Q: Which surface of the target, a response regulator receiver protein from Bacteroidota, does this nanobody cover?

Target: MNPLHILIIGRHQQIMETVVRLIESQRGWSAKGALTDDEAVALFQQENFDLVLIGGGVEETSEEKLKEVFLKKNPAVKIIRHYGGGSGLLFNEIHEAIAETSK

Starting nanobody: QVQLVESGGGLVQAGGSLRLSCAASGSIISNGFAGWYRQAPGKQRELVAAIWPDGKIEYADSVKGRFTLSRDNAKNTVYLQMNSLKPEDTAVYYCNVMKDGDYWGQGTQVTVSS

A model of the two together, with the target as the first chain:
């Protein structure tokens, strides 16, 4: 099992806290959440993340700017959009992102 | 302890309609995420329709124009009106609500016969 450190970017605090808790229930996974773009950039600079999950509610222009910033600092980081919200597709999206790195 | 109760599934002929309900025992529909997902045998779960705390609604392309999502905050209920049903809509439909927790219904079967 490979450890993962995930940055979650969203706009709704209770939903983001719930997503963090769900991710951290998985063995070897850890997460930090950001509710603003500035907070997301600050966290990305302070820690090494394997995956960035951009949640629903994050504006398209913010997503584009954040991707540019993160990839400039770490070209190897995986960045995915969490579509559909909630927990319905969450783990499938993460597992698919991990599988792409093993190619 | 908050519970979600799904209802409204069943057997219907192609072209027919069903209305799914997802009723919460607590006040989690207002200002939360609510969505319907479906899973047919041997297929991955897919999003059908979702509503965000700010009121934004998203639909899967395969159901746009046929399905309508709505919520009634006073009744703590989310509805999925399904019109012009097709056999490929056959699946177990699940309600997910996320707010201060992650809540799932047990699923309701929808079967569309030709």
């Amino acid at each position: 099992m490979n450890p993962l450190h995930i940055l979650i970017i969203g706009r709704h605090q209770q939903i983001m806290e719930t997503v963090v808790r769900l991710i951290e229930s998985q063995r070897g996974w850890s997460a930090k959440g950001a509710l603003t773009d500035d907070e997301a950039v600050a966290l990305f600079q302070q820690e090494n993340f394997d995956l960035v999950l951009i949640g629903g509610g994050v504006e398209e222009t913010s997503e584009e700017k954040l991707k540019e910033v993160f990839l400039k600092k770490n070209p190897a980081v995986k960045i995915i959009r969490h579509y559909g919200g909630g927990s319905g597709l969450l783990f499938n999206e993460i597992h698919e992102a991990i599988a792409e790195t093993s190619k | 302890q908050v519970q979600l109760v799904e209802s409204g599934g069943g057997l219907v002929q192609a072209g027919g309609s069903l209305r799914l309900s997802c009723a919460a025992s607590g006040s989690i529909i207002s200002n939360g995420f609510a969505g319907w997902y479906r899973q047919a045998p041997g297929k991955q779960r897919e999003l059908v329709a979702a509503i965000w705390p700010d009121g934004k609604i998203e639909y899967a392309d395969s159901v746009k124009g046929r399905f309508t999502l709505s919520r009634d905050n006073a009744k703590n209920t989310v509805y999925l009106q399904m019109n012009s049903l097709k056999p490929e809509d056959t699946a177990v439909y699940y309600c997910n609500v996320m707010k201060d927790g992650d809540y799932w219904g047990q699923g309701t079967q929808v079967t569309v016969s030709s």

A: It covers a helix near the N-terminus and the glycine-rich loops beside it. Every structure and binding verdict here comes from computation rather than experiment. Numbering runs sequentially along each chain, and all edits are in the nanobody.

Q: What about P53F/N96G? In CDR2, Pro53 rests on target His12 and Ile15; in CDR3, Asn96 hydrogen-bonds to the target's Ser87 backbone.

A: The modelled interface deteriorates sharply, leaving no reliable placement. Phenylalanine may crowd the site, while glycine gives up a bonding side chain.

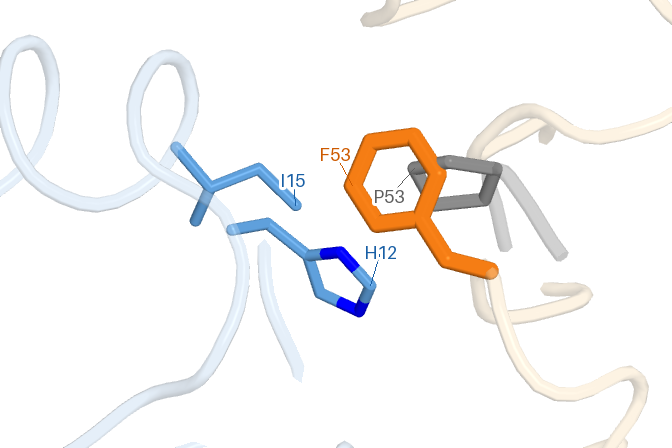
P53F beside target His12 and Ile15, with the old side chain gray, the new orange and target residues blue. In every panel, a dashed line is a polar contact in that particular model; the text counts only contacts that most of the models share.

Q: And W52L/I57T/M98L? Trp52 lies on target Gly56 and Gly85, Ile57 has no steady partner, and Met98 spans target Ile15, Thr18, Val19, Gly86 and Ser87.

A: This candidate is less likely to bind, by the model. Leu52 meets target His12 and Gly56, Thr57 stays free, and Leu98 keeps only Ile15 and Thr18. Branched leucine may lack methionine's reach from helix to loop.

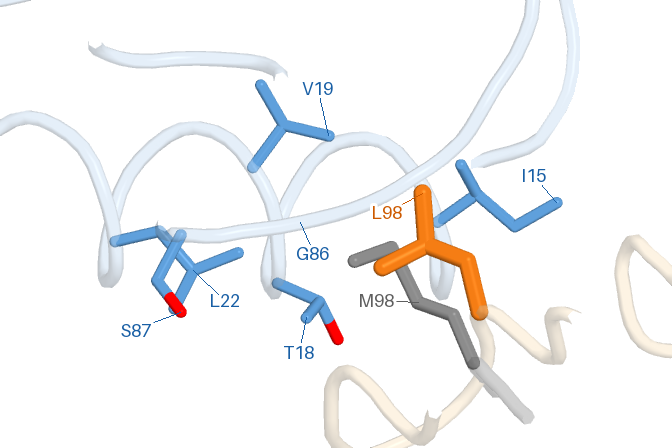
M98L with target Ile15, Thr18, Val19, Gly86 and Ser87.

Q: What does E58K/D100N do? Glu58 grazes target Gly84, and Asp100's backbone bonds to target Arg21.

A: It is predicted to be beneficial and becomes the running best. Lys58 lies against target Tyr83, Asn100 keeps the backbone bond, and framework Tyr37 shifts a hydrogen bond from target Gly84 to Tyr83. Lysine's long chain may suit the aromatic ring, though both edits also remove negative charge.

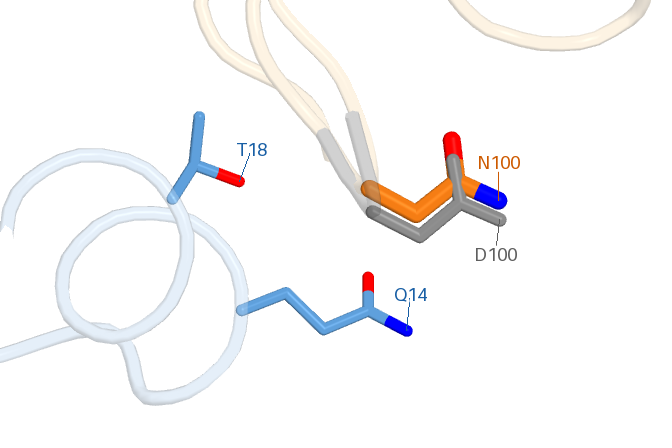
D100N near target Gln14 and Thr18.

Q: How about F33Y/D54N? CDR1's Phe33 now touches target Ile15 and Gly84, while Asp54 brushes target His12.

A: The pair is expected to reduce affinity. Tyr33 bonds to the target's Tyr83 backbone but leaves Ile15, and Asn54 only skims target Gly57. Contacts lost elsewhere, including Trp52's with target His12, may outweigh the new bond.

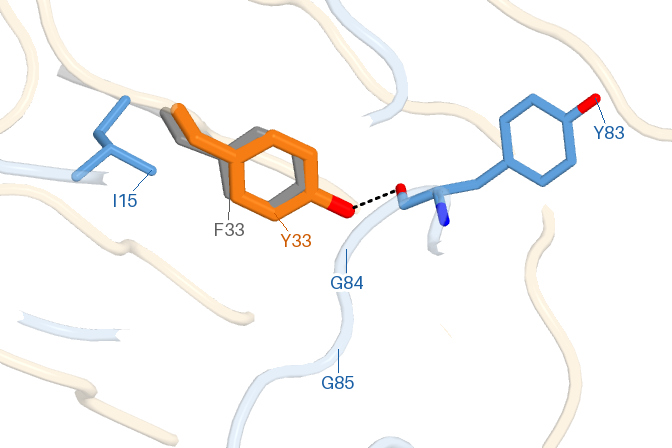
F33Y among target Ile15, Tyr83, Gly84 and Gly85.

Q: And K58M/D102Y? Lys58 leans on target Tyr83; Asp102 contacts target Leu22 and Gly86 and bonds to Ser87's backbone and side chain.

A: A large destabilization of the complex is predicted, with no dependable pose. Tyrosine probably cannot copy aspartate's compact grip on Ser87, though Met58 may contribute.

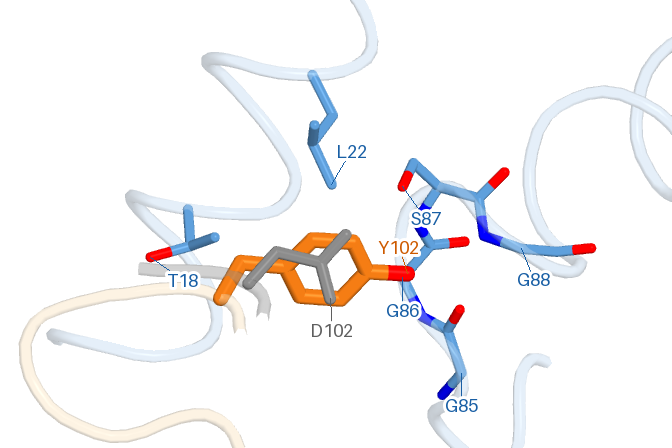
D102Y, overlaid on the earlier pose, near target Leu22, Gly86 and Ser87.

Q: What of N31D/D54N/K56R? Asn31 has no steady contact, Asp54 brushes target His12, and Lys56 grazes target Gly57 and Glu59.

A: The modelled interface improves, making this the running best. Asp31's backbone bonds to target His12, and Asn54 to the target's Gly57 backbone. Arg56 bonds to the target's Gly56 backbone and forms a salt bridge with Glu60, despite nearby Arg81. Exposed loop backbone plausibly welcomes these polar partners, but no edit is isolated.

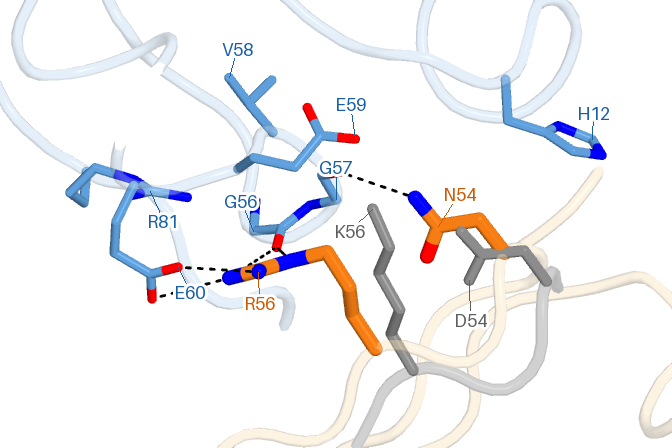
K56R and D54N by target Gly56, Gly57, Glu60 and Arg81.

Q: How does G32W/N96S fare? Gly32 lightly touches target Ile15, and Asn96 now sits on target Gly85, bonding to its backbone.

A: It is predicted to be deleterious. Trp32 finds no steady partner, Ser96 hardly reaches Gly85, and the bonds from Asp31 and Asn54 disappear. Serine may be too short here.

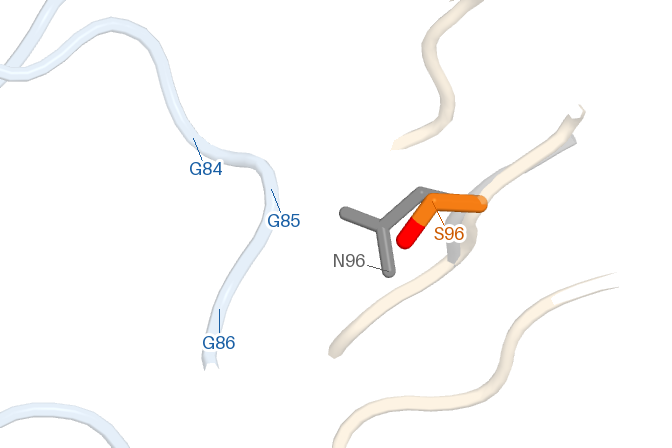
N96S beside target Gly84, Gly85 and Gly86.

Q: And K58R/N96D, where Lys58 rests on target Tyr83 and Asn96 bonds to target Gly85?

A: This is far less likely to bind, by the model. Arg58 touches target Gly56 and Tyr83 but approaches the like-charged Arg81. Asp96 merely grazes target Gly86, and Tyr37 loses its bond to Tyr83. Repulsion and the loss of asparagine's hydrogen-bond donor could both matter.

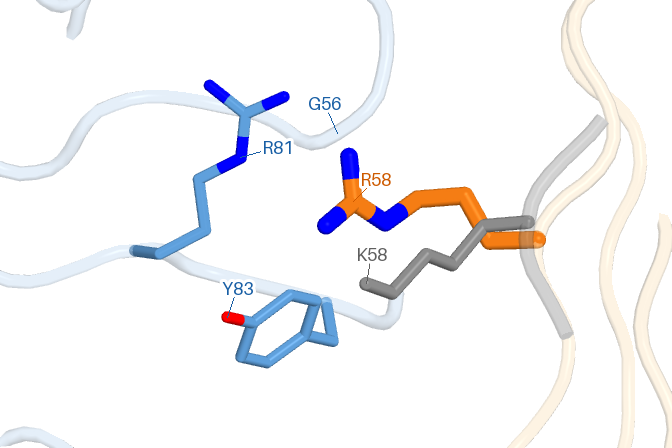
K58R with target Gly56, Arg81 and Tyr83.

Q: What about R56E/K58T? Arg56 engages target Gly56, Gly57 and Glu60, and Lys58 meets target Tyr83.

A: Affinity is expected to fall steeply, and no trustworthy pose emerges. Glutamate would face Glu60 with the same charge, and threonine may fall short of Tyr83.

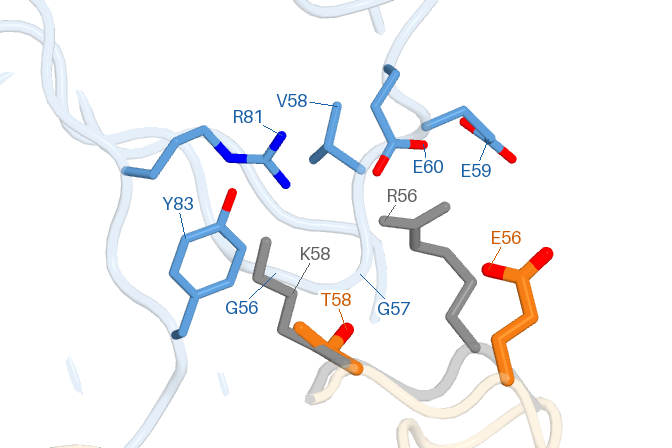
R56E and K58T, overlaid on the earlier pose, near target Glu60, Arg81 and Tyr83.

Q: And F33Y/W52L? Phe33 touches target Gly84, while Trp52 covers target Gly56, Gly57 and Tyr83.

A: Together they are predicted to stabilize the complex, giving a new running best. Tyr33 nestles against target Ile15, Gly56, Tyr83 and Gly84, bonding to the backbones of Gly56 and His82. Leu52 retains Gly56 and Tyr83, although Asp31, Asn54 and Arg56 lose hydrogen bonds. Each edit appeared earlier in a losing candidate, so context seems to matter: the smaller leucine may make room for tyrosine.

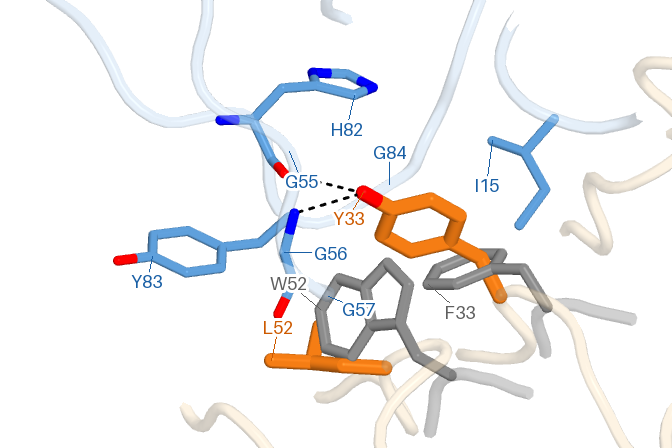
F33Y and W52L among target Ile15, Gly56, His82 and Tyr83.

Q: What does P53G/N54F/N100G do? Pro53 contacts target His12, Ile15 and Gly57; Asn54 also meets Gly57. Asn100 touches target Gln14 and bonds through its backbone to Thr18 and Arg21.

A: The model finds binding much less likely and cannot place the nanobody with confidence. The glycines may loosen both loops, and phenylalanine may be too bulky.

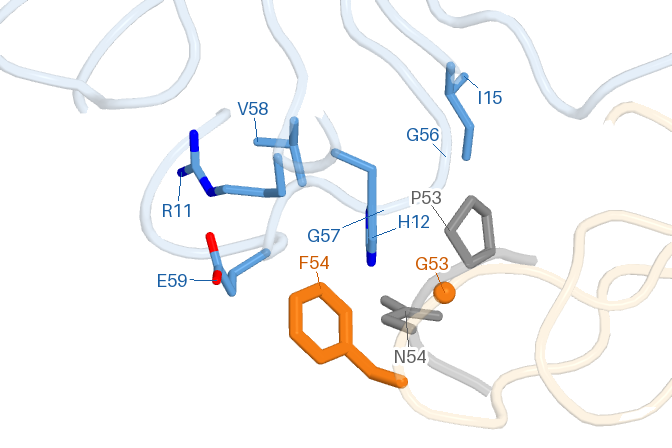
P53G and N54F, overlaid on the earlier pose, near target His12, Ile15 and Gly57.

Q: How about D31S/Y33N? Asp31 skims target His12 and Ile15, while Tyr33 bonds to target Gly56 and His82.

A: They are predicted to be strongly deleterious, with the pose left uncertain. Asparagine probably cannot fill the ring's space or reach its backbone partners.

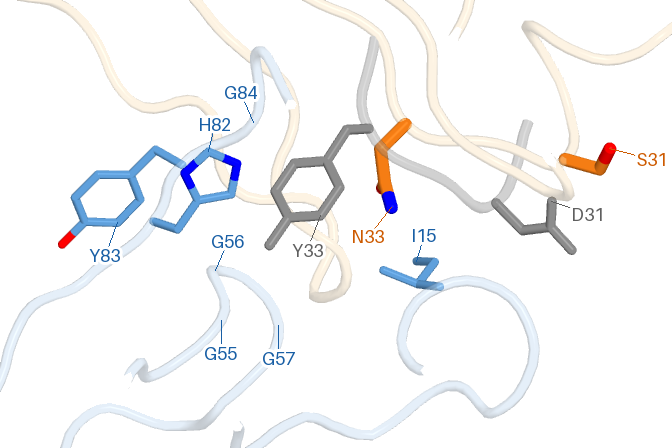
Y33N and D31S, overlaid on the earlier pose, near target Ile15, Gly56 and His82.

Q: And N54D/K99Y? Asn54 touches target Gly57; Lys99 lies along target Gln14 and Ile15, its backbone bonding to Ile15 and Thr18.

A: The modelled interface deteriorates. Asp54 and Tyr99 keep the packing, but the bond to Ile15 goes, as does Asn100's contact with Gln14. The ring may nudge CDR3 off the target helix.

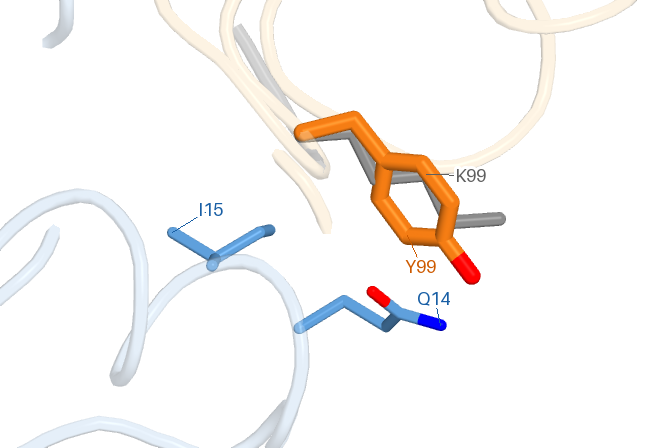
K99Y beside target Gln14 and Ile15.

Q: What of Y33R/D102S? Tyr33 bonds to target Gly56 and His82, and Asp102 to target Ser87.

A: The prediction is a greatly destabilized complex with no settled arrangement. Arginine would bring charge into a snug site, and serine may not reach Ser87.

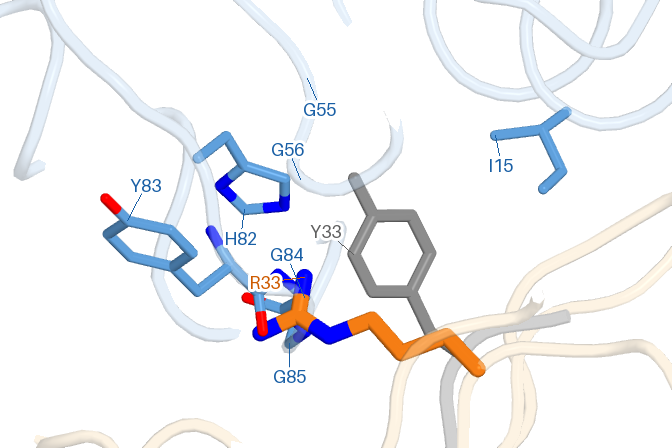
Y33R, overlaid on the earlier pose, among target Ile15, Gly56, His82 and Tyr83.

Q: And L52F/P53I/D102N? Leu52 meets target Gly56 and Tyr83, Pro53 meets target His12, Ile15 and Gly57, and Asp102 holds target Ser87.

A: These are expected to reduce affinity greatly, and no convincing pose remains. Larger side chains could crowd CDR2, and asparagine accepts hydrogen bonds less well than aspartate.

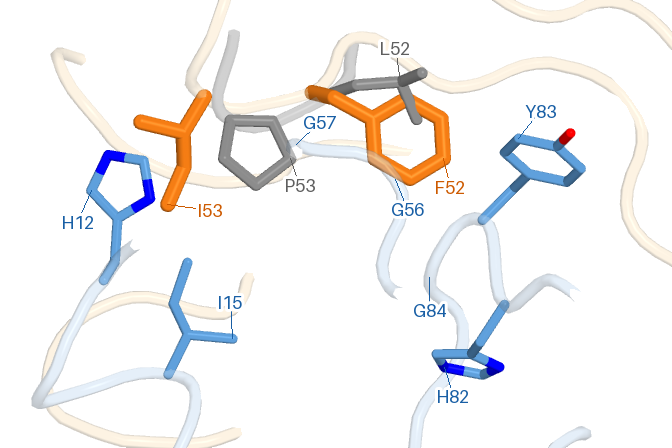
P53I and L52F, overlaid on the earlier pose, near target His12, Ile15, Gly56 and Tyr83.

Q: How does N96V/K99T fare? Asn96 bonds to target Gly85, and Lys99 lines target Gln14 and Ile15.

A: Binding becomes far less likely, by the model, with no credible placement. Valine's side chain cannot hydrogen-bond, and branching close to the backbone at both positions may distort CDR3.

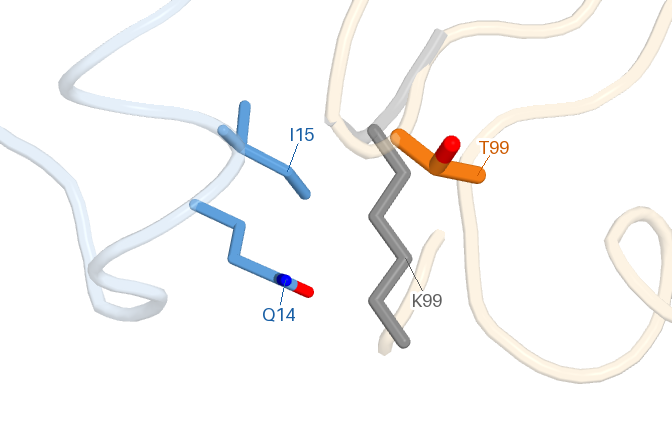
K99T, overlaid on the earlier pose, beside target Gln14 and Ile15.

Q: Which design is best overall?

A: The one carrying E58K/D100N, N31D/D54N/K56R and F33Y/W52L. It is predicted to be far more likely to bind than the start, with a confidently modelled interface.

Final nanobody: QVQLVESGGGLVQAGGSLRLSCAASGSIISDGYAGWYRQAPGKQRELVAAILPNGRIKYADSVKGRFTLSRDNAKNTVYLQMNSLKPEDTAVYYCNVMKNGDYWGQGTQVTVSS

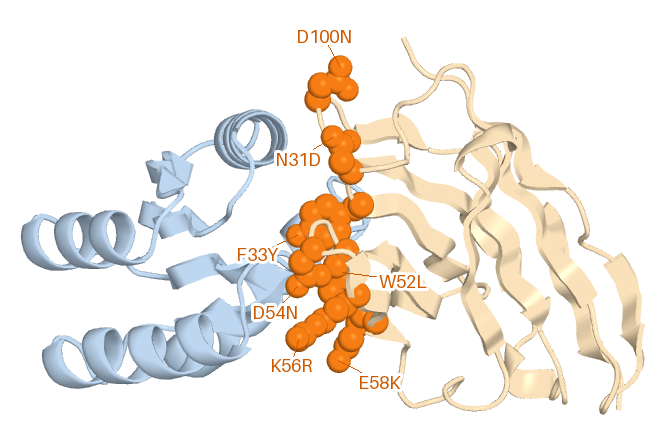
The final complex, with the target pale blue, the nanobody pale orange and changed side chains as orange spheres.

Q: What does this target want from a binder?

A: The predictions favor polar groups that reach the exposed backbone of its loops: Tyr33, paired with a modest Leu52, for target Gly56 and His82; Tyr37 for Tyr83 and Gly85; Asn96 for Gly85; and Asp102 for Ser87. Along the target helix, they favor compact Pro53, flexible Met98, and backbone bonds from nanobody residues 99 to 101. Long, unbranched Lys58 suits target Tyr83.

They disfavor replacing Pro53, Asn96 or Asp102, putting asparagine or arginine at 33, and trading Lys58 or Lys99 for the alternatives tried. Because edits always came in groups, each single-position preference remains an inference.